Engineer: The target is F0F1 ATP synthase subunit delta from Helicobacter pylori.

Target sequence: MQDLKVIANHYTKALKNHTKGDLALLEEIIMGLKNVAEAIKLHKLNRVLAYVSLKVKKEIVFEILEKITSTKACSVLKPVMEVVLKNNRLEMLELIIQDLSFDSKKTLEAT

Starting minibinder: SEEEEEEEEEEIEIIEELEKLFLKGNISISEFIDIVGELGSGSRRVRRRLRKMFEKKGVLEKFIELILEN

Computed backbone of the complex, before any changes:
Amino acid sequence: MQDLKVIANHYTKALKNHTKGDLALLEEIIMGLKNVAEAIKLHKLNRVLAYVSLKVKKEIVFEILEKITSTKACSVLKPVMEVVLKNNRLEMLELIIQDLSFDSKKTLEAT
Amino acid sequence: SEEEEEEEEEEIEIIEELEKLFLKGNISISEFIDIVGELGSGSRRVRRRLRKMFEKKGVLEKFIELILEN
């Protein structure tokens, strides 16, 4: 069994690797994650997502992602979101956001 | 027990009415989600009926539409 923080760190590294050093894309991904997490909280979507199939979870969440992020950022985020939804680990979003935001702040301070 | 079964039947009737109100646009998305959340604390039978409601294409499409509008 792996700690949820370790799993979130793996996804953070995967997301960063897909940006290939494109800091603007990384910023879009961080904001996309924050906006999705906020939409879930605003509408209390966890109360619905608990009862629906993975197919329905994806339809709800991916439609939100497509509206709030660019096509490029959305394509990077969808695979991670699918794993989060499949495992019912929405709390992992907060951990990924924390990891990405800390690393972004750390990079700015170093330059 | 007979009390639990009566409560389940009442909750299922509420889900049926909730579905109608939602499709007619007579309930806000916030109220809909609040009621779904309360019903989701119920029995497996009630939760299964909720899941079936969301599997209906008309319900799901309207749900997504309203989330994106708000």
């Amino acid at each position: 069994m792996q700690d949820l923080k370790v799993i979130a760190n793996h996804y953070t590294k995967a997301l960063k690797n897909h940006t290939k050093g494109d800091l603007a894309l990384l910023e879009e991904i961080i904001m996309g994650l924050k906006n999705v997490a906020e939409a879930i909280k605003l509408h209390k979507l966890n109360r619905v997502l608990a009862y629906v199939s993975l197919k329905v979870k994806k339809e709800i969440v991916f439609e939100i992602l497509e509206k709030i992020t660019s096509t490029k950022a959305c394509s990077v985020l969808k695979p991670v979101m699918e794993v989060v939804l499949k495992n019912n680990r929405l709390e992992m979003l907060e951990l990924i956001i924390q990891d990405l935001s800390f690393d972004s702040k750390k990079t700015l301070e170093a330059t | 027990s007979e009390e639990e079964e009566e409560e389940e039947e009442e909750e299922i009737e509420i889900i049926e009415e909730l579905e109608k109100l939602f499709l007619k646009g007579n309930i806000s998305i916030s109220e809909f989600i609040d009621i779904v959340g309360e019903l989701g604390s119920g029995s497996r039978r009630v939760r299964r009926r909720l899941r079936k409601m969301f599997e209906k294409k008309g319900v799901l499409e309207k749900f997504i539409e309203l989330i994106l509008e708000n």

All structures and binding changes discussed here are computed predictions, not observations.

How does a binder mutant with L21A and E55D fare?

Analyst: Neither original residue keeps contact with the target. The mutant ranks better than the start and becomes the incumbent. Ala21 stays off the interface, while Asp55 in helix 3 grazes target Ser53 and Val56. Target Arg47 gains packing from binder Ile33 but loses its salt bridge to binder Glu38. These shifts don't clearly explain the gain.

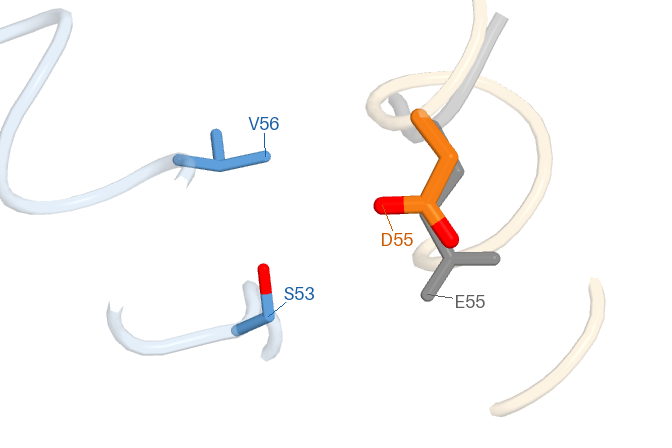
E55D near target Ser53 and Val56, with the old side chain gray, the new one orange and target residues blue. These views use one predicted model apiece and draw its polar contacts as dashes; the discussion ignores those that don't recur across predictions.

Engineer: What about D34H with L60Q?

Analyst: Asp34 in helix 2 forms salt bridges with target Lys44 and Arg47; Leu60 in helix 4 rests against target Val56, Glu59 and Ile60. This mutant is far inferior by the score. No reliable binding arrangement emerges, plausibly because it removes a complementary charge and puts a polar amide on a largely hydrophobic patch.

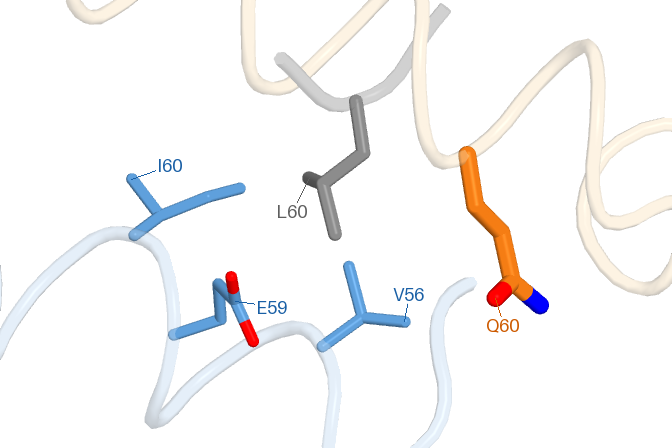
L60Q beside target Val56, Glu59 and Ile60.

Engineer: And L39A with N70Q?

Analyst: Leu39 has no lasting target contact, and terminal Asn70 brushes target Leu42 and His43. The pair ranks worse, so the incumbent stays. Gln70 settles against target His43, Ala39 remains uninvolved, and binder Ile33 loses target Arg47. The contacts leave the cause unclear.

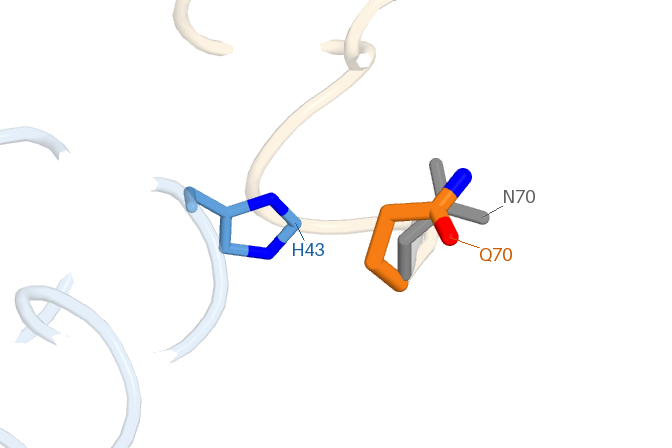
N70Q beside target His43.

Engineer: What happens with L50M, R51V and F63W?

Analyst: Leu50 makes no steady contact, Arg51 lies against target Tyr51, Val52 and Ser53, and Phe63 meets target Leu45, Val48 and Ile60. The mutant ranks far worse and cannot be placed confidently. Tryptophan may crowd the hydrophobic patch, and valine lacks arginine's reach.

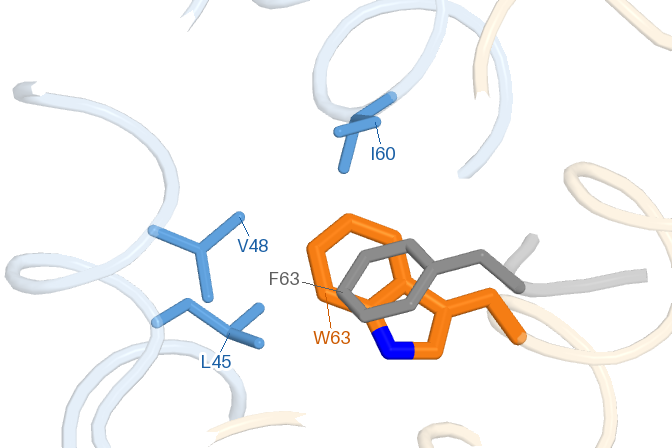
F63W with target Leu45, Val48 and Ile60.

Engineer: How about I33F and L60H?

Analyst: Ile33 contacts target His43, Lys44, Arg47 and Val48, while Leu60 covers the patch around target Val56. By the score, the result is far inferior. Its docking is uncertain; rigid rings may fit poorly where aliphatic side chains sat.

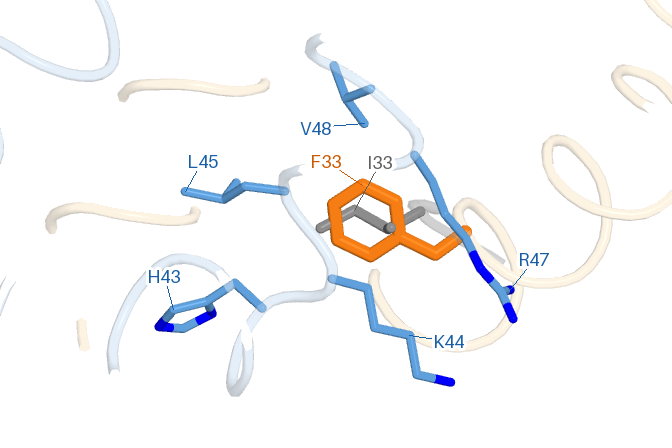
I33F with target His43, Lys44, Leu45, Arg47 and Val48.

Engineer: What do G37E and F54I do?

Analyst: Gly37 skims target Arg47 and Tyr51, and Phe54 in helix 3 presses on target Val48 and Val52. Together the mutations rank far worse, leaving no dependable complex. Glutamate may need room that glycine doesn't, and isoleucine may not replace the aromatic surface.

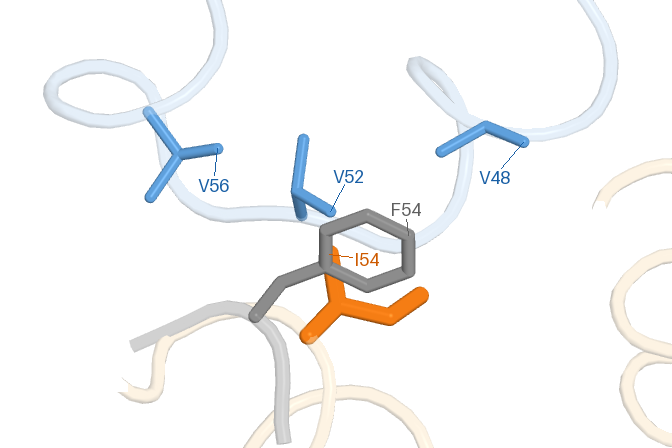
F54I with target Val48, Val52 and Val56.

Engineer: And I67L with N70Q?

Analyst: Ile67 in helix 4 sits against target His43, Leu45 and Ile64; Asn70 grazes target Leu42 and His43. This mutant is superior by the score and becomes the incumbent. Leu67 keeps the same partners, and Gln70 leans on target His43. Binder Leu68 adds packing against target Glu63 and a backbone hydrogen bond with target Lys67. Since N70Q also appears in a losing pair, leucine's different branching may be what helps seat the helix end.

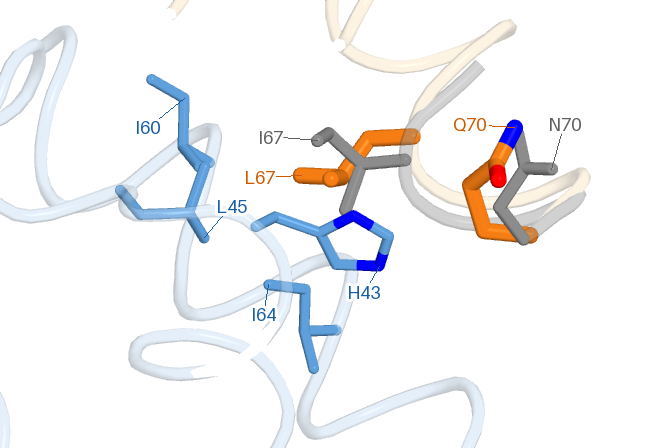
I67L and N70Q with target His43, Leu45, Ile60 and Ile64.

Engineer: What about I33Q, L60Y and Q70N?

Analyst: Ile33 now touches target Lys44 and Arg47, Leu60 holds its usual patch, and Gln70 meets target His43. The combination ranks far worse, without a trustworthy placement. Polarity at 33, bulk at 60 or shorter reach at 70 could each contribute.

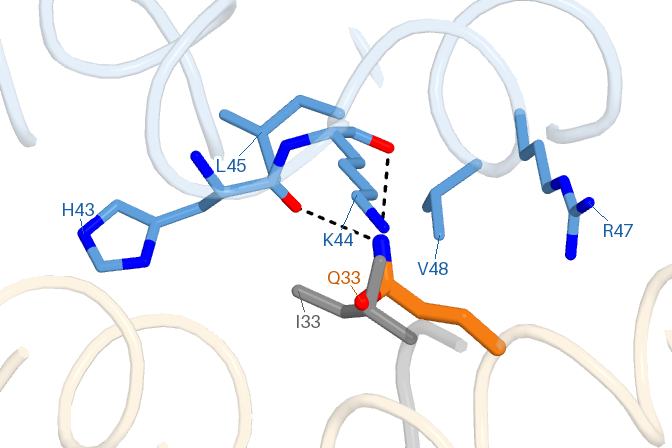
I33Q with target His43, Lys44, Leu45, Arg47 and Val48.

Engineer: How do V36T, L50F and L68I compare?

Analyst: Val36 and Leu50 both rest on target Tyr51, while Leu68 spans target Glu63, Ile64 and Lys67. The score puts this mutant far below the incumbent. Phe50 retains target Tyr51, but Thr36 leaves it and only brushes target Val48, which binder Ile33 picks up. Ile68 keeps just its packing against target Lys67, losing the hydrogen bond. Thinner packing at 36 and 68 is a likely cause.

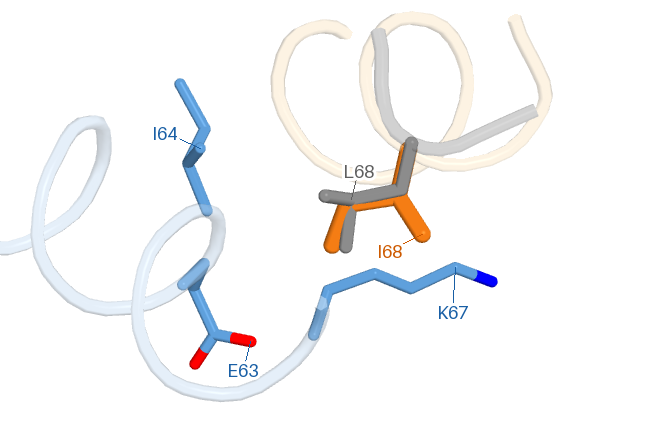
L68I with target Glu63, Ile64 and Lys67.

Engineer: And D34N, D55E and F63M?

Analyst: Asp34 pairs with target Lys44 and Arg47, Asp55 skims target Ser53 and Val56, and Phe63 covers target Leu45, Val48 and Ile60. The mutant is far inferior by the score, and its position is unresolved. Losing the charge at 34 or the ring at 63 may be responsible.

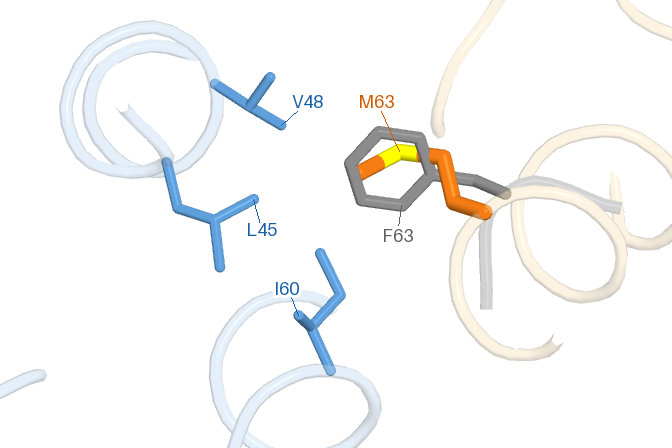
F63M with target Leu45, Val48 and Ile60.

Engineer: What comes of G37Q, R51L and E69Y?

Analyst: Gly37 lightly touches target Arg47 and Tyr51, Arg51 lies along target Tyr51 and Val52, and Glu69 grazes target Lys67. The set ranks far worse, with no convincing arrangement. Glutamine may obstruct helix 2's approach, though no mutation is isolated.

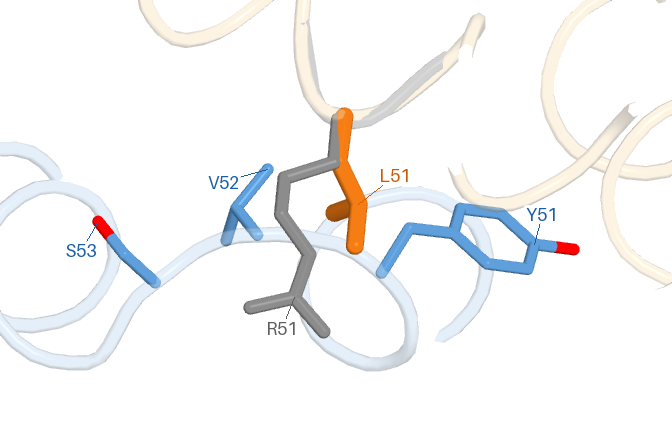
R51L laid onto the earlier design's pose, with target Tyr51, Val52 and Ser53.

Engineer: How about I33K and G40P?

Analyst: Ile33 contacts target Lys44 and Arg47, and Gly40's backbone hydrogen-bonds to target Tyr51. By the score, this pair is far inferior. No reliable complex is predicted. Lysine probably repels those positive residues, and proline may distort helix 2.

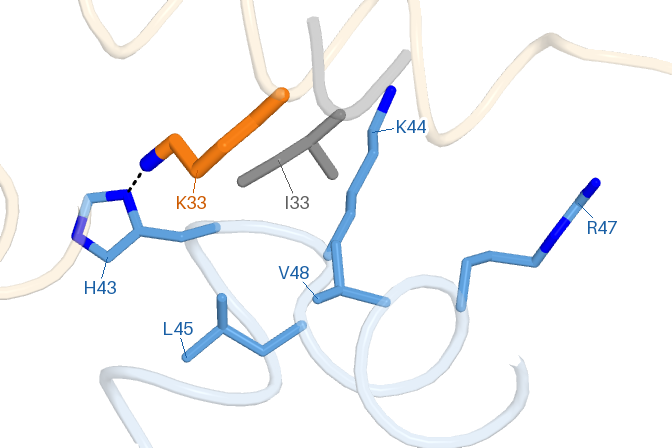
I33K with target His43, Lys44, Leu45, Arg47 and Val48.

Engineer: And I33V with L50I?

Analyst: Ile33 lies against target Lys44 and Arg47, and Leu50 against target Tyr51. The mutant ranks better and takes over as incumbent. Val33 meets target Lys44 and Val48, while Ile50 keeps target Tyr51. Binder Gly37 gains backbone hydrogen bonds to target Arg47 and Tyr51. That arginine's salt bridge moves from binder Asp34 to Glu38, and binder Phe63 loses target Val48. The smaller valine may let helix 2 settle closer, but the credit belongs to the pair.

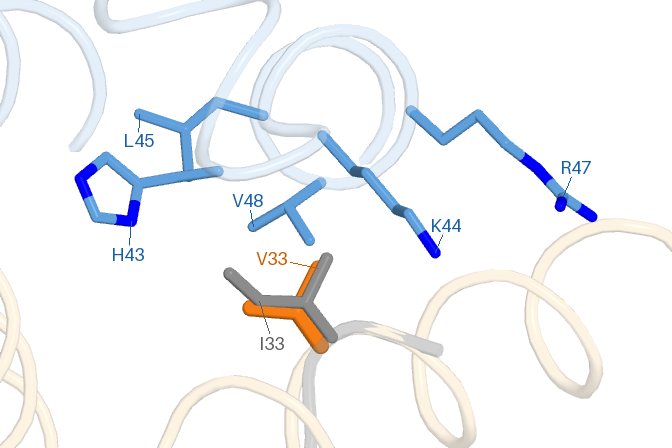
I33V with target His43, Lys44, Leu45, Arg47 and Val48.

Engineer: What do S41M and F63Y do?

Analyst: Ser41 makes a backbone hydrogen bond with target Tyr51, and Phe63 rests on target Leu45 and Ile60. The result ranks far worse. Met41 has no steady contact, Tyr63 shifts to target Val48, and binder Gly37 loses its hydrogen bonds. Binder Val33 trades target Val48 for Arg47, binder Asp34 regains that arginine, and binder Arg51 packs against target Tyr51. A hydroxyl may be unwelcome in the hydrophobic patch, or methionine may displace helix 2.

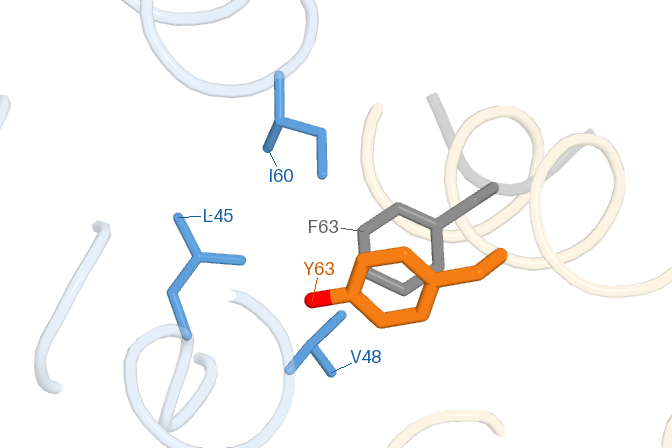
F63Y with target Leu45, Val48 and Ile60.

Engineer: What about D34S, V36D and L60I?

Analyst: Asp34 pairs with target Lys44, Val36 brushes target Val48 and Tyr51, and Leu60 covers target Val56, Glu59 and Ile60. This mutant is far inferior by the score, with uncertain docking. Possible causes are the lost salt bridge, a charge beside nonpolar surface and altered branching at 60.

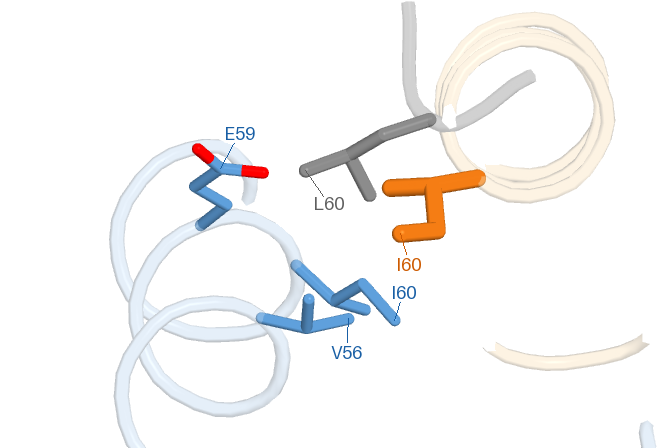
L60I with target Val56, Glu59 and Ile60.

Engineer: And I29L, L39A and G58D?

Analyst: None of the original residues touches the target consistently. The mutant ranks better and becomes the incumbent. Leu29 just reaches target His43, while Ala39 and Asp58 stay off the interface, so the contacts don't explain the gain.

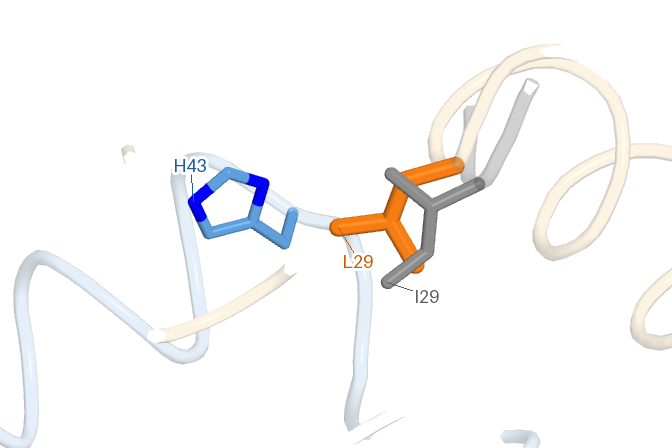
I29L near target His43.

Engineer: Which design is best overall?

Analyst: This incumbent, which ranks far better than the start and has a confidently predicted interface. It carries L21A, I29L, I33V, L39A, L50I, E55D, G58D, I67L and N70Q.

Final sequence: SEEEEEEEEEEIEIIEELEKAFLKGNISLSEFVDIVGEAGSGSRRVRRRIRKMFDKKDVLEKFIELLLEQ

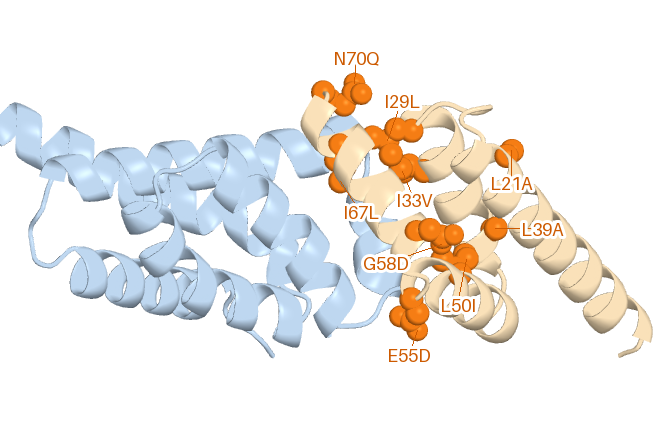
The final complex, with the target pale blue, the binder pale orange and side chains that differ from the start as orange spheres.

Engineer: What does this target want from a binder?

Analyst: The predictions favor closely fitted hydrophobic side chains: binder Phe54, Leu60, Phe63, Ile64, Leu67 and Leu68 over target Leu45, Val48, Val52, Val56, Ile60 and Ile64. They also favor acidic binder Asp34 and Glu38 opposite target Lys44 and Arg47, with compact binder Val33 alongside. Target Tyr51 takes packing from binder Val36, Arg47 and Ile50, plus hydrogen bonds involving binder Gly37, Ser41 and Arg51. At the edge, binder Gln70 reaches target His43.

Because the mutations come in groups, individual preferences remain inferences. With that caution, the predictions argue against neutralizing binder position 34, enlarging 37, putting proline at 40, shortening 51, adding bulk at 33 or polarity at 33 or 36, and replacing Phe54, Leu60, Phe63 or Leu68, even with similar residues.